User: Which surface does this minibinder cover on its target, a Maribacter recombinase, or possibly one domain of it?

Target sequence: MNQKTLSVLFYLNKSKVNSKGVCPIKCRMTFNKRRKEFSTGEFIGSLEWNAKKQKTYSNTIANQQINLQLEIISVNIKKAYLQLQMLDVAFGVEKYLLNT

Starting binder: EEEEEEEEESQAKLDELKLLIIILMVQLQQAIRNGDSNVDSILGRLRSVIIRYLKLKAHDDDDDEDDDEKEAIVRSKAAIIVRLIKASYLAQQ

Backbone model:
Amino acid sequence: MNQKTLSVLFYLNKSKVNSKGVCPIKCRMTFNKRRKEFSTGEFIGSLEWNAKKQKTYSNTIANQQINLQLEIISVNIKKAYLQLQMLDVAFGVEKYLLNT
Amino acid sequence: EEEEEEEEESQAKLDELKLLIIILMVQLQQAIRNGDSNVDSILGRLRSVIIRYLKLKAHDDDDDEDDDEKEAIVRSKAAIIVRLIKASYLAQQ
């Protein structure tokens, strides 16, 4: 039985520091050993990013709002994944054979 | 052994297309919320990727003379799926 899960993580693209010293926050999705990445549209300074927790330090209202946006993005990714799974069942051929 | 590798490559392409569809869905949701002018572009890309996904998933062993009809069916299914996805995000406004 092959269980496949979608994982979501956030990280800084430190190679693209802008003139204000902030880096874009990127999102990486991993599913069954495949990866795709996209920009969250959020930016933060590297000293204000907690890489272990994958969010900003919640020391300002602005940083808390960024963390909320990251949580919203994560939820939206998981909802899109579930929606696609339901559509796949509704529109796909439901009979499949496991090759042995 | 080559049959097993081809199935793994096909499954890998399906998984990669699934991830791309998810990204486009998230981008579509954001574009609709923001009223961005690129909504139609995202919809076009989403439709194209869904078509590729459906074709790859079909496992069309016994299709021979109805390739045009199968293409029309796949395109019709993709259009319905894209419409449903778009409608779900419009309802969230």

Model: It covers target strand residues including M29, F31, R34 and K36, and a helix face from N76 to F91. All structures and outcomes here are computed predictions, untested by experiment.

User: Round 1 is K18→L/E65→I. Binder K18, in helix 1, touches target L84; loop residue E65 has no steady contact. Briefly, the predicted effect on binding?

Model: It improves, and this becomes the working design. L18 reaches target F31, Y81 and L84, while I65 makes no steady contact. Leucine probably suits this hydrophobic patch better than lysine, though neither mutation is isolated.

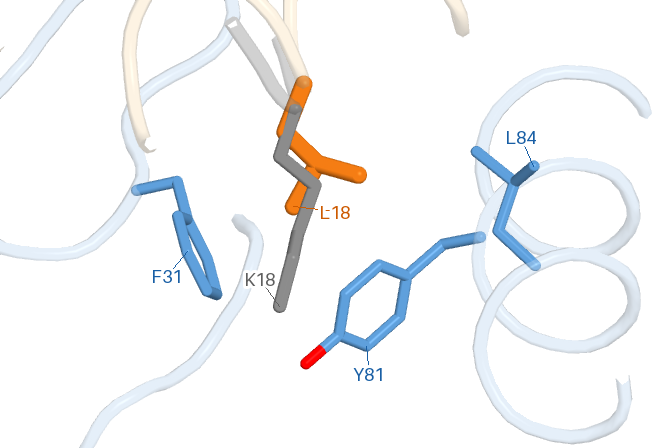
K18→L beside target F31, Y81 and L84, with the old side chain gray, the new orange and target residues blue. Here and below, any dashes link polar atoms that lie close in one sampled model; some don't hold up in repeat predictions, and the text doesn't count them.

User: Would L18→I/I85→E make predicted binding better or worse? L18 occupies that patch, and I85, in helix 3, touches target L87.

Model: Far worse. The pose shifts, I18 misses target Y81, and E85 trades target L87 for a hydrogen bond to Q83. Both changes plausibly weaken hydrophobic packing.

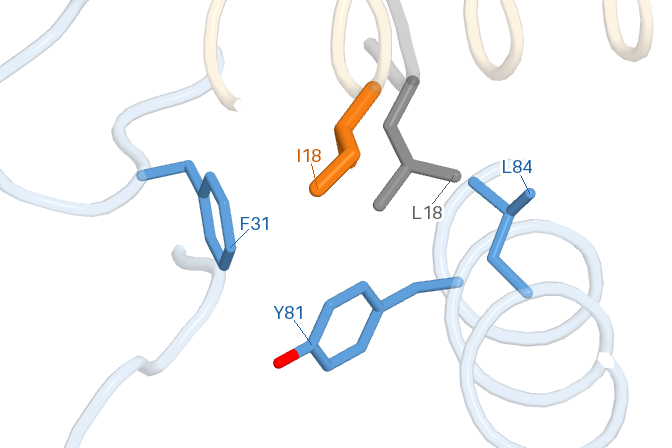
L18→I with target F31, Y81 and L84.

User: Would L19→I/K77→S be a step backward? L19 lies against target M29, F31 and R34 through K36; K77 has no steady partner.

Model: Yes, predicted binding worsens. I19 loses target R35, and S77 remains unengaged. Branching nearer the backbone may fit these strands less well.

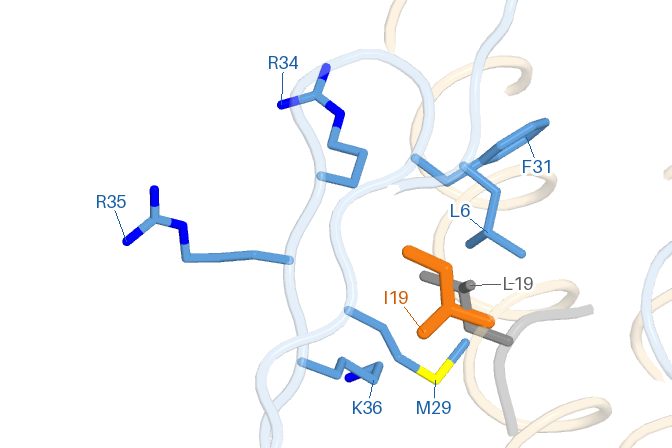
L19→I among target M29, F31, R34, R35 and K36.

User: What is the net effect of L20→Y/R33→S? L20 touches target K36, and R33 grazes target I72 and N76.

Model: Essentially none is predicted. Y20 still meets target K36, and S33 has no steady contact, suggesting the arginine adds little.

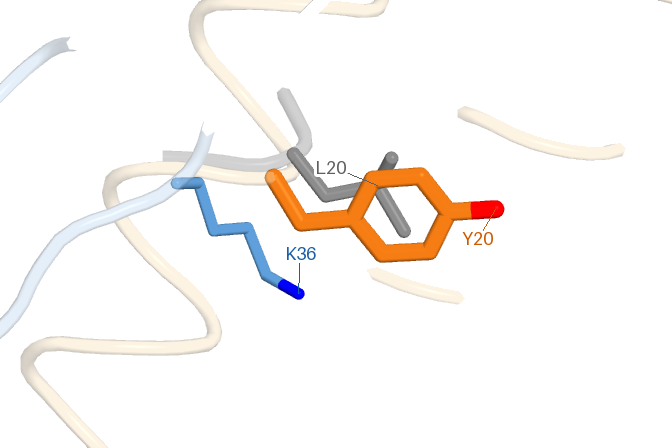
L20→Y beside target K36.

User: And A12→V/Q92→A? A12 rests on target R34, while Q92 brushes target K79.

Model: Computed binding hardly changes. Neither replacement keeps a steady contact, so both original contacts seem dispensable.

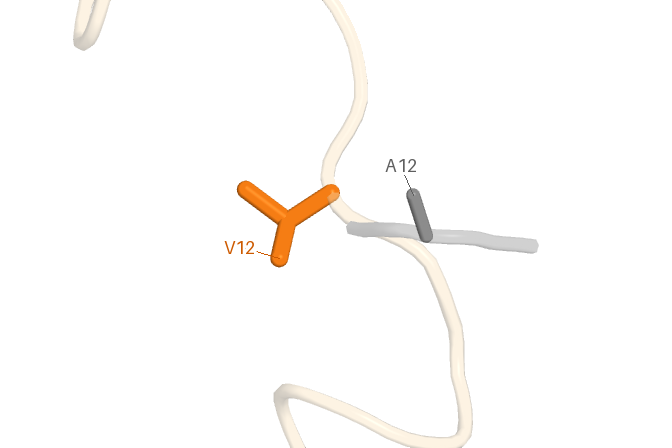
A12→V, with the old binder laid onto the new pose and no target residue near enough to draw.

User: Better or worse with R33→N/Y53→I? R33 skims target I72 and N76, and Y53, in helix 2, touches target V89.

Model: Worse, by prediction. Neither new residue holds a contact. Since replacing R33 was tolerated earlier, losing the tyrosine's reach is the likelier cause.

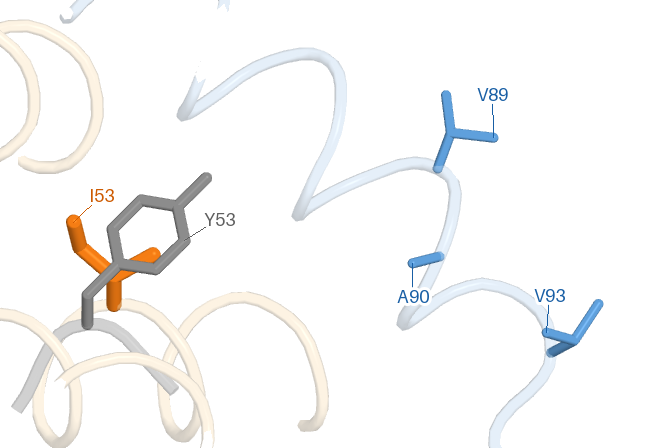
Y53→I near target V89, A90 and V93.

User: Is Q11→M/L84→I a setback? Q11 grazes target K4 and N32, and binder L84 touches target L87.

Model: No, the model has it standing still. M11 has no steady partner, and I84 keeps target L87, apparently an equivalent hydrophobic contact.

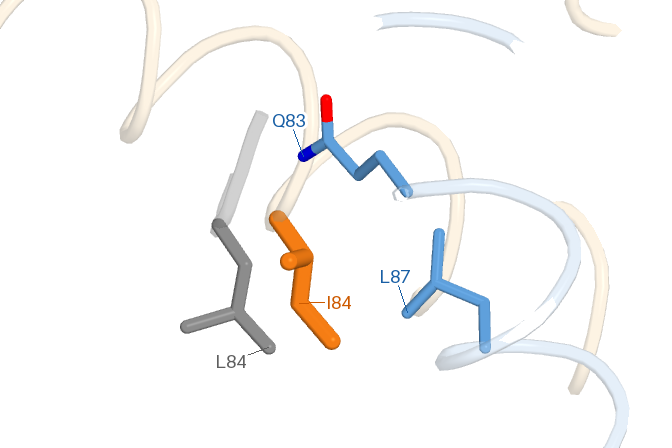
Binder L84→I with target Q83 and L87.

User: What does L19→K/L20→F do overall? L19 sits on the target's strands around M29 and F31, and L20 on target K36.

Model: It brings a large predicted loss, with no reliable placement of the binder. Position 20 accepted tyrosine, so I suspect K19, which would put positive charge among hydrophobic groups and near target R34 and K36.

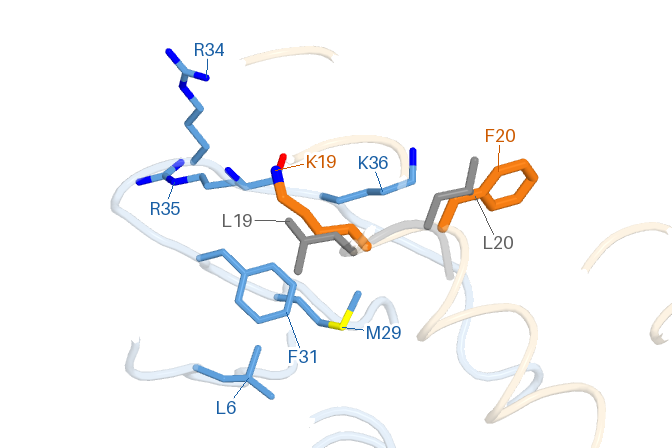
L19→K/L20→F with target residues including M29, F31, R34 and K36.

User: How about D15→F/I21→P? D15 touches target F31 and R34 and hydrogen-bonds to N32; I21 touches target L84.

Model: Predicted binding suffers badly. F15 keeps only target F31, and although P21 still meets target L84, binder L18 loses F31. The missing hydrogen bond and proline's disruption of helix 1 could both contribute.

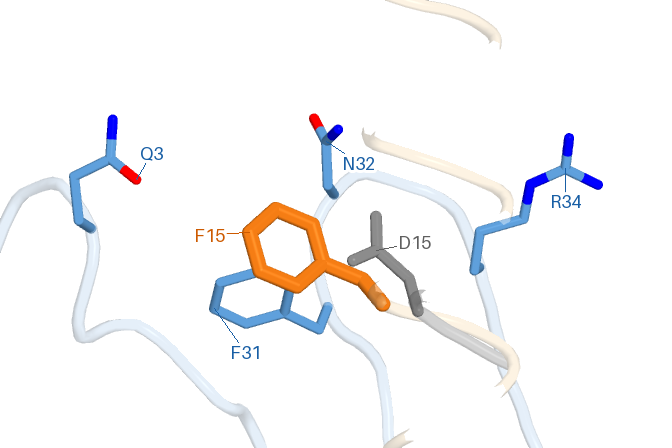
D15→F near target F31, N32 and R34.

User: Would E16→V/L20→P help or hurt? E16 leans on target R34, and L20 on target K36.

Model: It is expected to hurt. Both contacts survive, but binder A12 and D15 lose target R34. Proline may distort the helix, and valine removes a negative charge beside basic target residues.

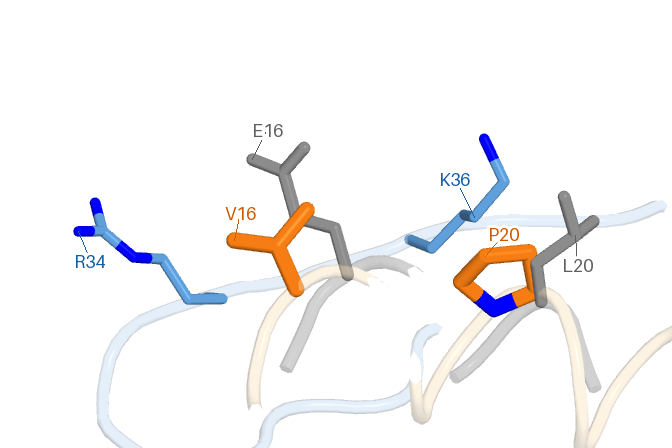
E16→V/L20→P with target R34 and K36.

User: Does E16→D/I81→F lose ground? E16 touches target R34, and binder I81, in helix 3, touches target V89.

Model: No, predicted binding holds level. D16 forms a salt bridge with target R34, and F81 lies against target L87 and F91. These chemically sensible contacts bring no evident gain.

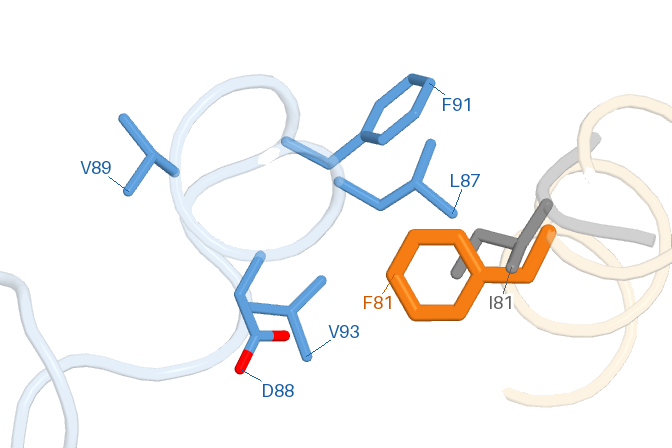
Binder I81→F near target L87, V89 and F91.

User: What is the net result of I22→A/I81→L? I22 nestles against target M29, I77 and Y81; I81 touches target V89.

Model: A large loss in modelled binding, with a shifted pose. A22 retains only target M29, while L81 meets target L87. Position 81 tolerated phenylalanine, so the likelier problem is alanine underfilling the space between the target's strands and helix.

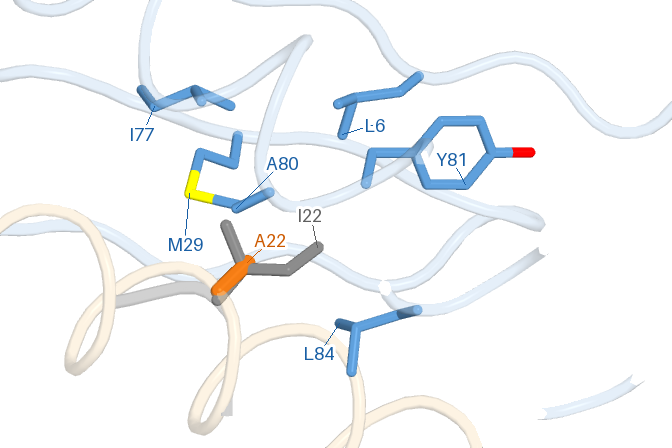
I22→A among target residues including M29, I77 and Y81.

User: And E16→D/S88→L? E16 rests on target R34, and S88 hydrogen-bonds to target Q83.

Model: No real effect is predicted. D16 again pairs with target R34, and L88 rests against target Q83. The serine's hydrogen bond appears replaceable.

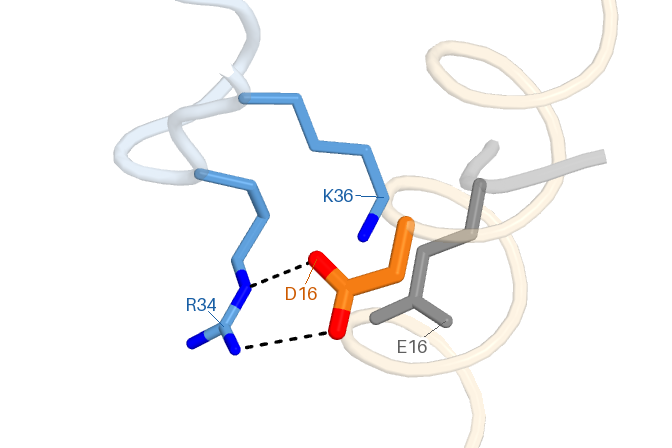
E16→D with target R34 and K36.

User: Better or worse with A12→R/I50→Y? A12 touches target R34, and I50, in helix 2, has no steady contact.

Model: Better, by prediction, and it becomes the working design. R12 lies against target R34 despite their like charges, and Y50 grazes target L84, L87 and D88. Binder Y53 now contacts target L84 and regains its starting hydrogen bond to D88. Y50 may help seat it, but neither mutation can be credited alone.

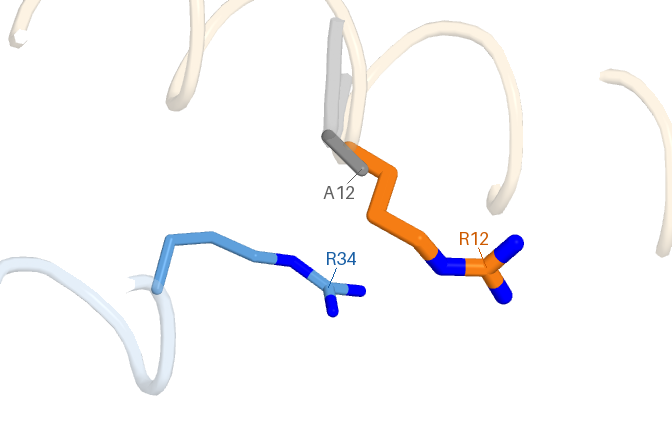
A12→R beside target R34.

User: Would L20→E/V74→A be a step back? L20 touches target K36, and V74 has no steady partner.

Model: No, predicted binding stays about level. E20 touches target K36 without forming a salt bridge, and A74 remains unengaged. Position 20 seems indifferent to polarity.

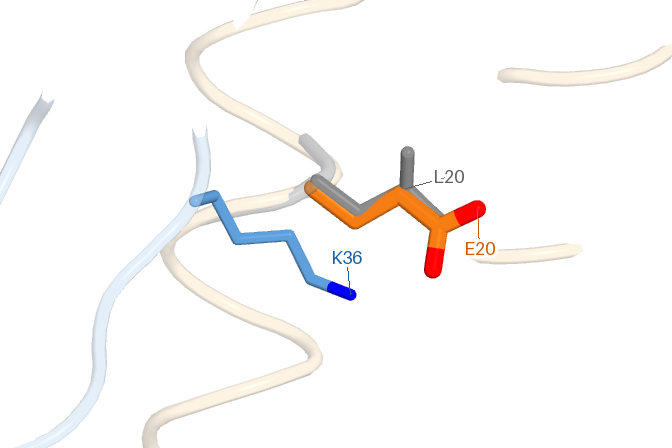
L20→E beside target K36.

User: What comes of I22→Y/I23→D? I22 contacts target M29, I77 and Y81; I23 contacts target M29, K36 and F38.

Model: A large predicted loss, leaving no trustworthy pose. Tyrosine may be too bulky here, and aspartate would bring charge against hydrophobic target residues.

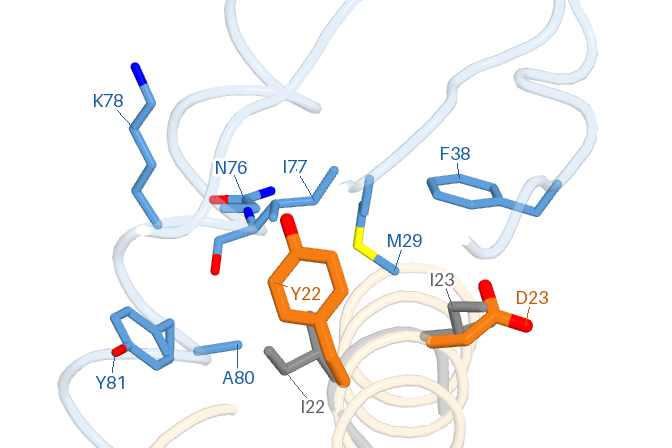
I22→Y/I23→D laid onto the earlier design's pose, near target M29, F38, I77 and Y81.

User: Briefly, M25→N/Y53→R? M25 touches target A80 and Q83, while Y53 contacts target L84 and hydrogen-bonds to D88.

Model: It impairs predicted binding. N25 keeps only target A80, and R53 forms a salt bridge with target D88 but loses L84. The charge pair apparently cannot compensate for the lost packing.

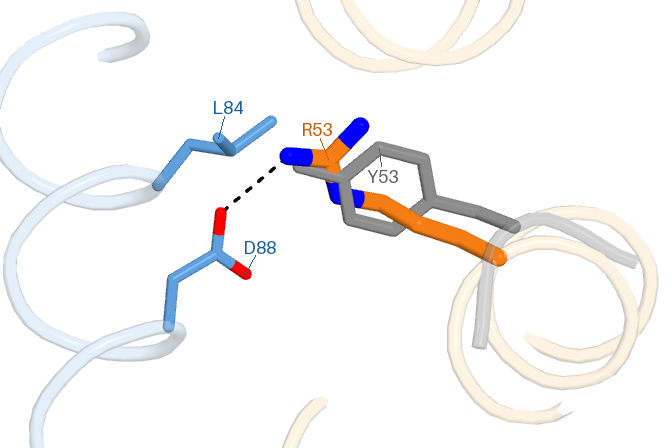
Y53→R with target L84 and D88.

User: Would I80→M/Y89→K help or hurt? In helix 3, I80 touches target F91, and Y89 brushes target A80 and Q83.

Model: It hurts greatly in the model. M80 moves to target L87, and K89 has no steady contact. Binder I81 also loses target F91, and Y53 loses packing against target L84 and D88. Helices 2 and 3 may be seated less well.

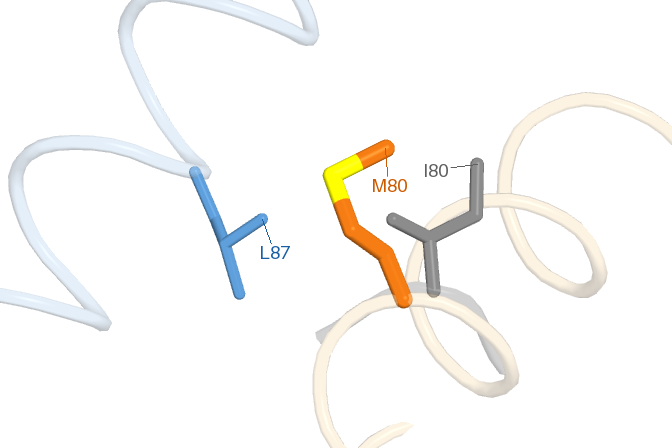
I80→M near target L87, with the old binder laid onto the new pose.

User: Is V26→F/K77→Q a step backward? V26 touches target N76 and I77, and binder K77 now touches target F91.

Model: No, predicted binding is about unchanged. F26 adds target F38 and I73, and Q77 keeps target F91 while hydrogen-bonding to the G92 backbone. Binder I23 loses target F38, which may offset those gains.

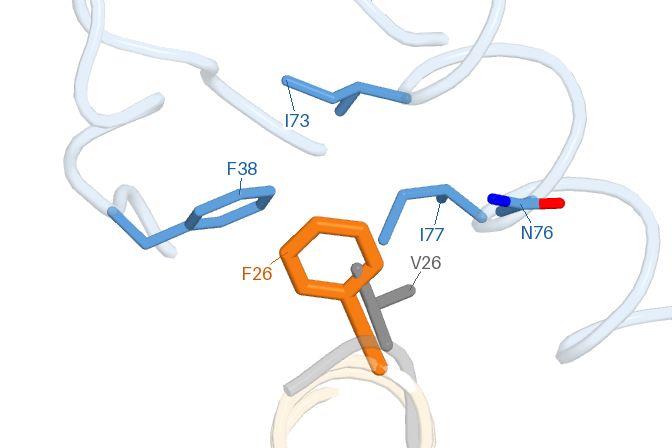
V26→F among target F38, I73, N76 and I77.

User: Which design comes out best?

Model: The working design from round 14, carrying A12→R/K18→L/I50→Y/E65→I. It is predicted to bind better than the start, with a confidently modelled interface.

Its sequence: EEEEEEEEESQRKLDELLLLIIILMVQLQQAIRNGDSNVDSILGRLRSVYIRYLKLKAHDDDDDIDDDEKEAIVRSKAAIIVRLIKASYLAQQ

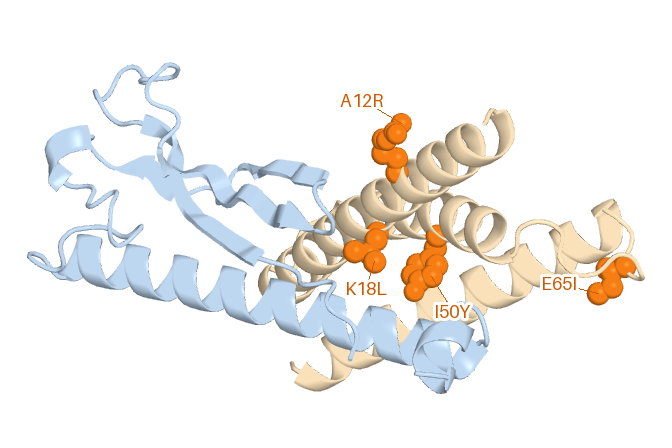
The final complex, with the target pale blue, the binder pale orange and side chains that differ from the start as orange spheres.

User: So what does this target want from a binder?

Model: The predictions favor a hydrophobic face on binder helix 1: leucine at 18 against target F31, Y81 and L84, leucine at 19 on the strands, isoleucines at 22 and 23 around target M29, and methionine at 25 by target A80. Alongside, they favor binder D15 hydrogen-bonding to target N32, an acidic residue at 16 near target R34, and Y53 against target L84 and D88. In helix 3, they favor hydrophobic residues at 80, 81 and 85 covering target L87 and F91.

They disfavor prolines in helix 1, charges at 19, 23 or 85, a much smaller or larger residue at 22, and isoleucine replacing either leucine at 18 or 19. Mutations came in pairs, so these assignments are inferences, and extra contacts or salt bridges do not by themselves ensure better predicted binding.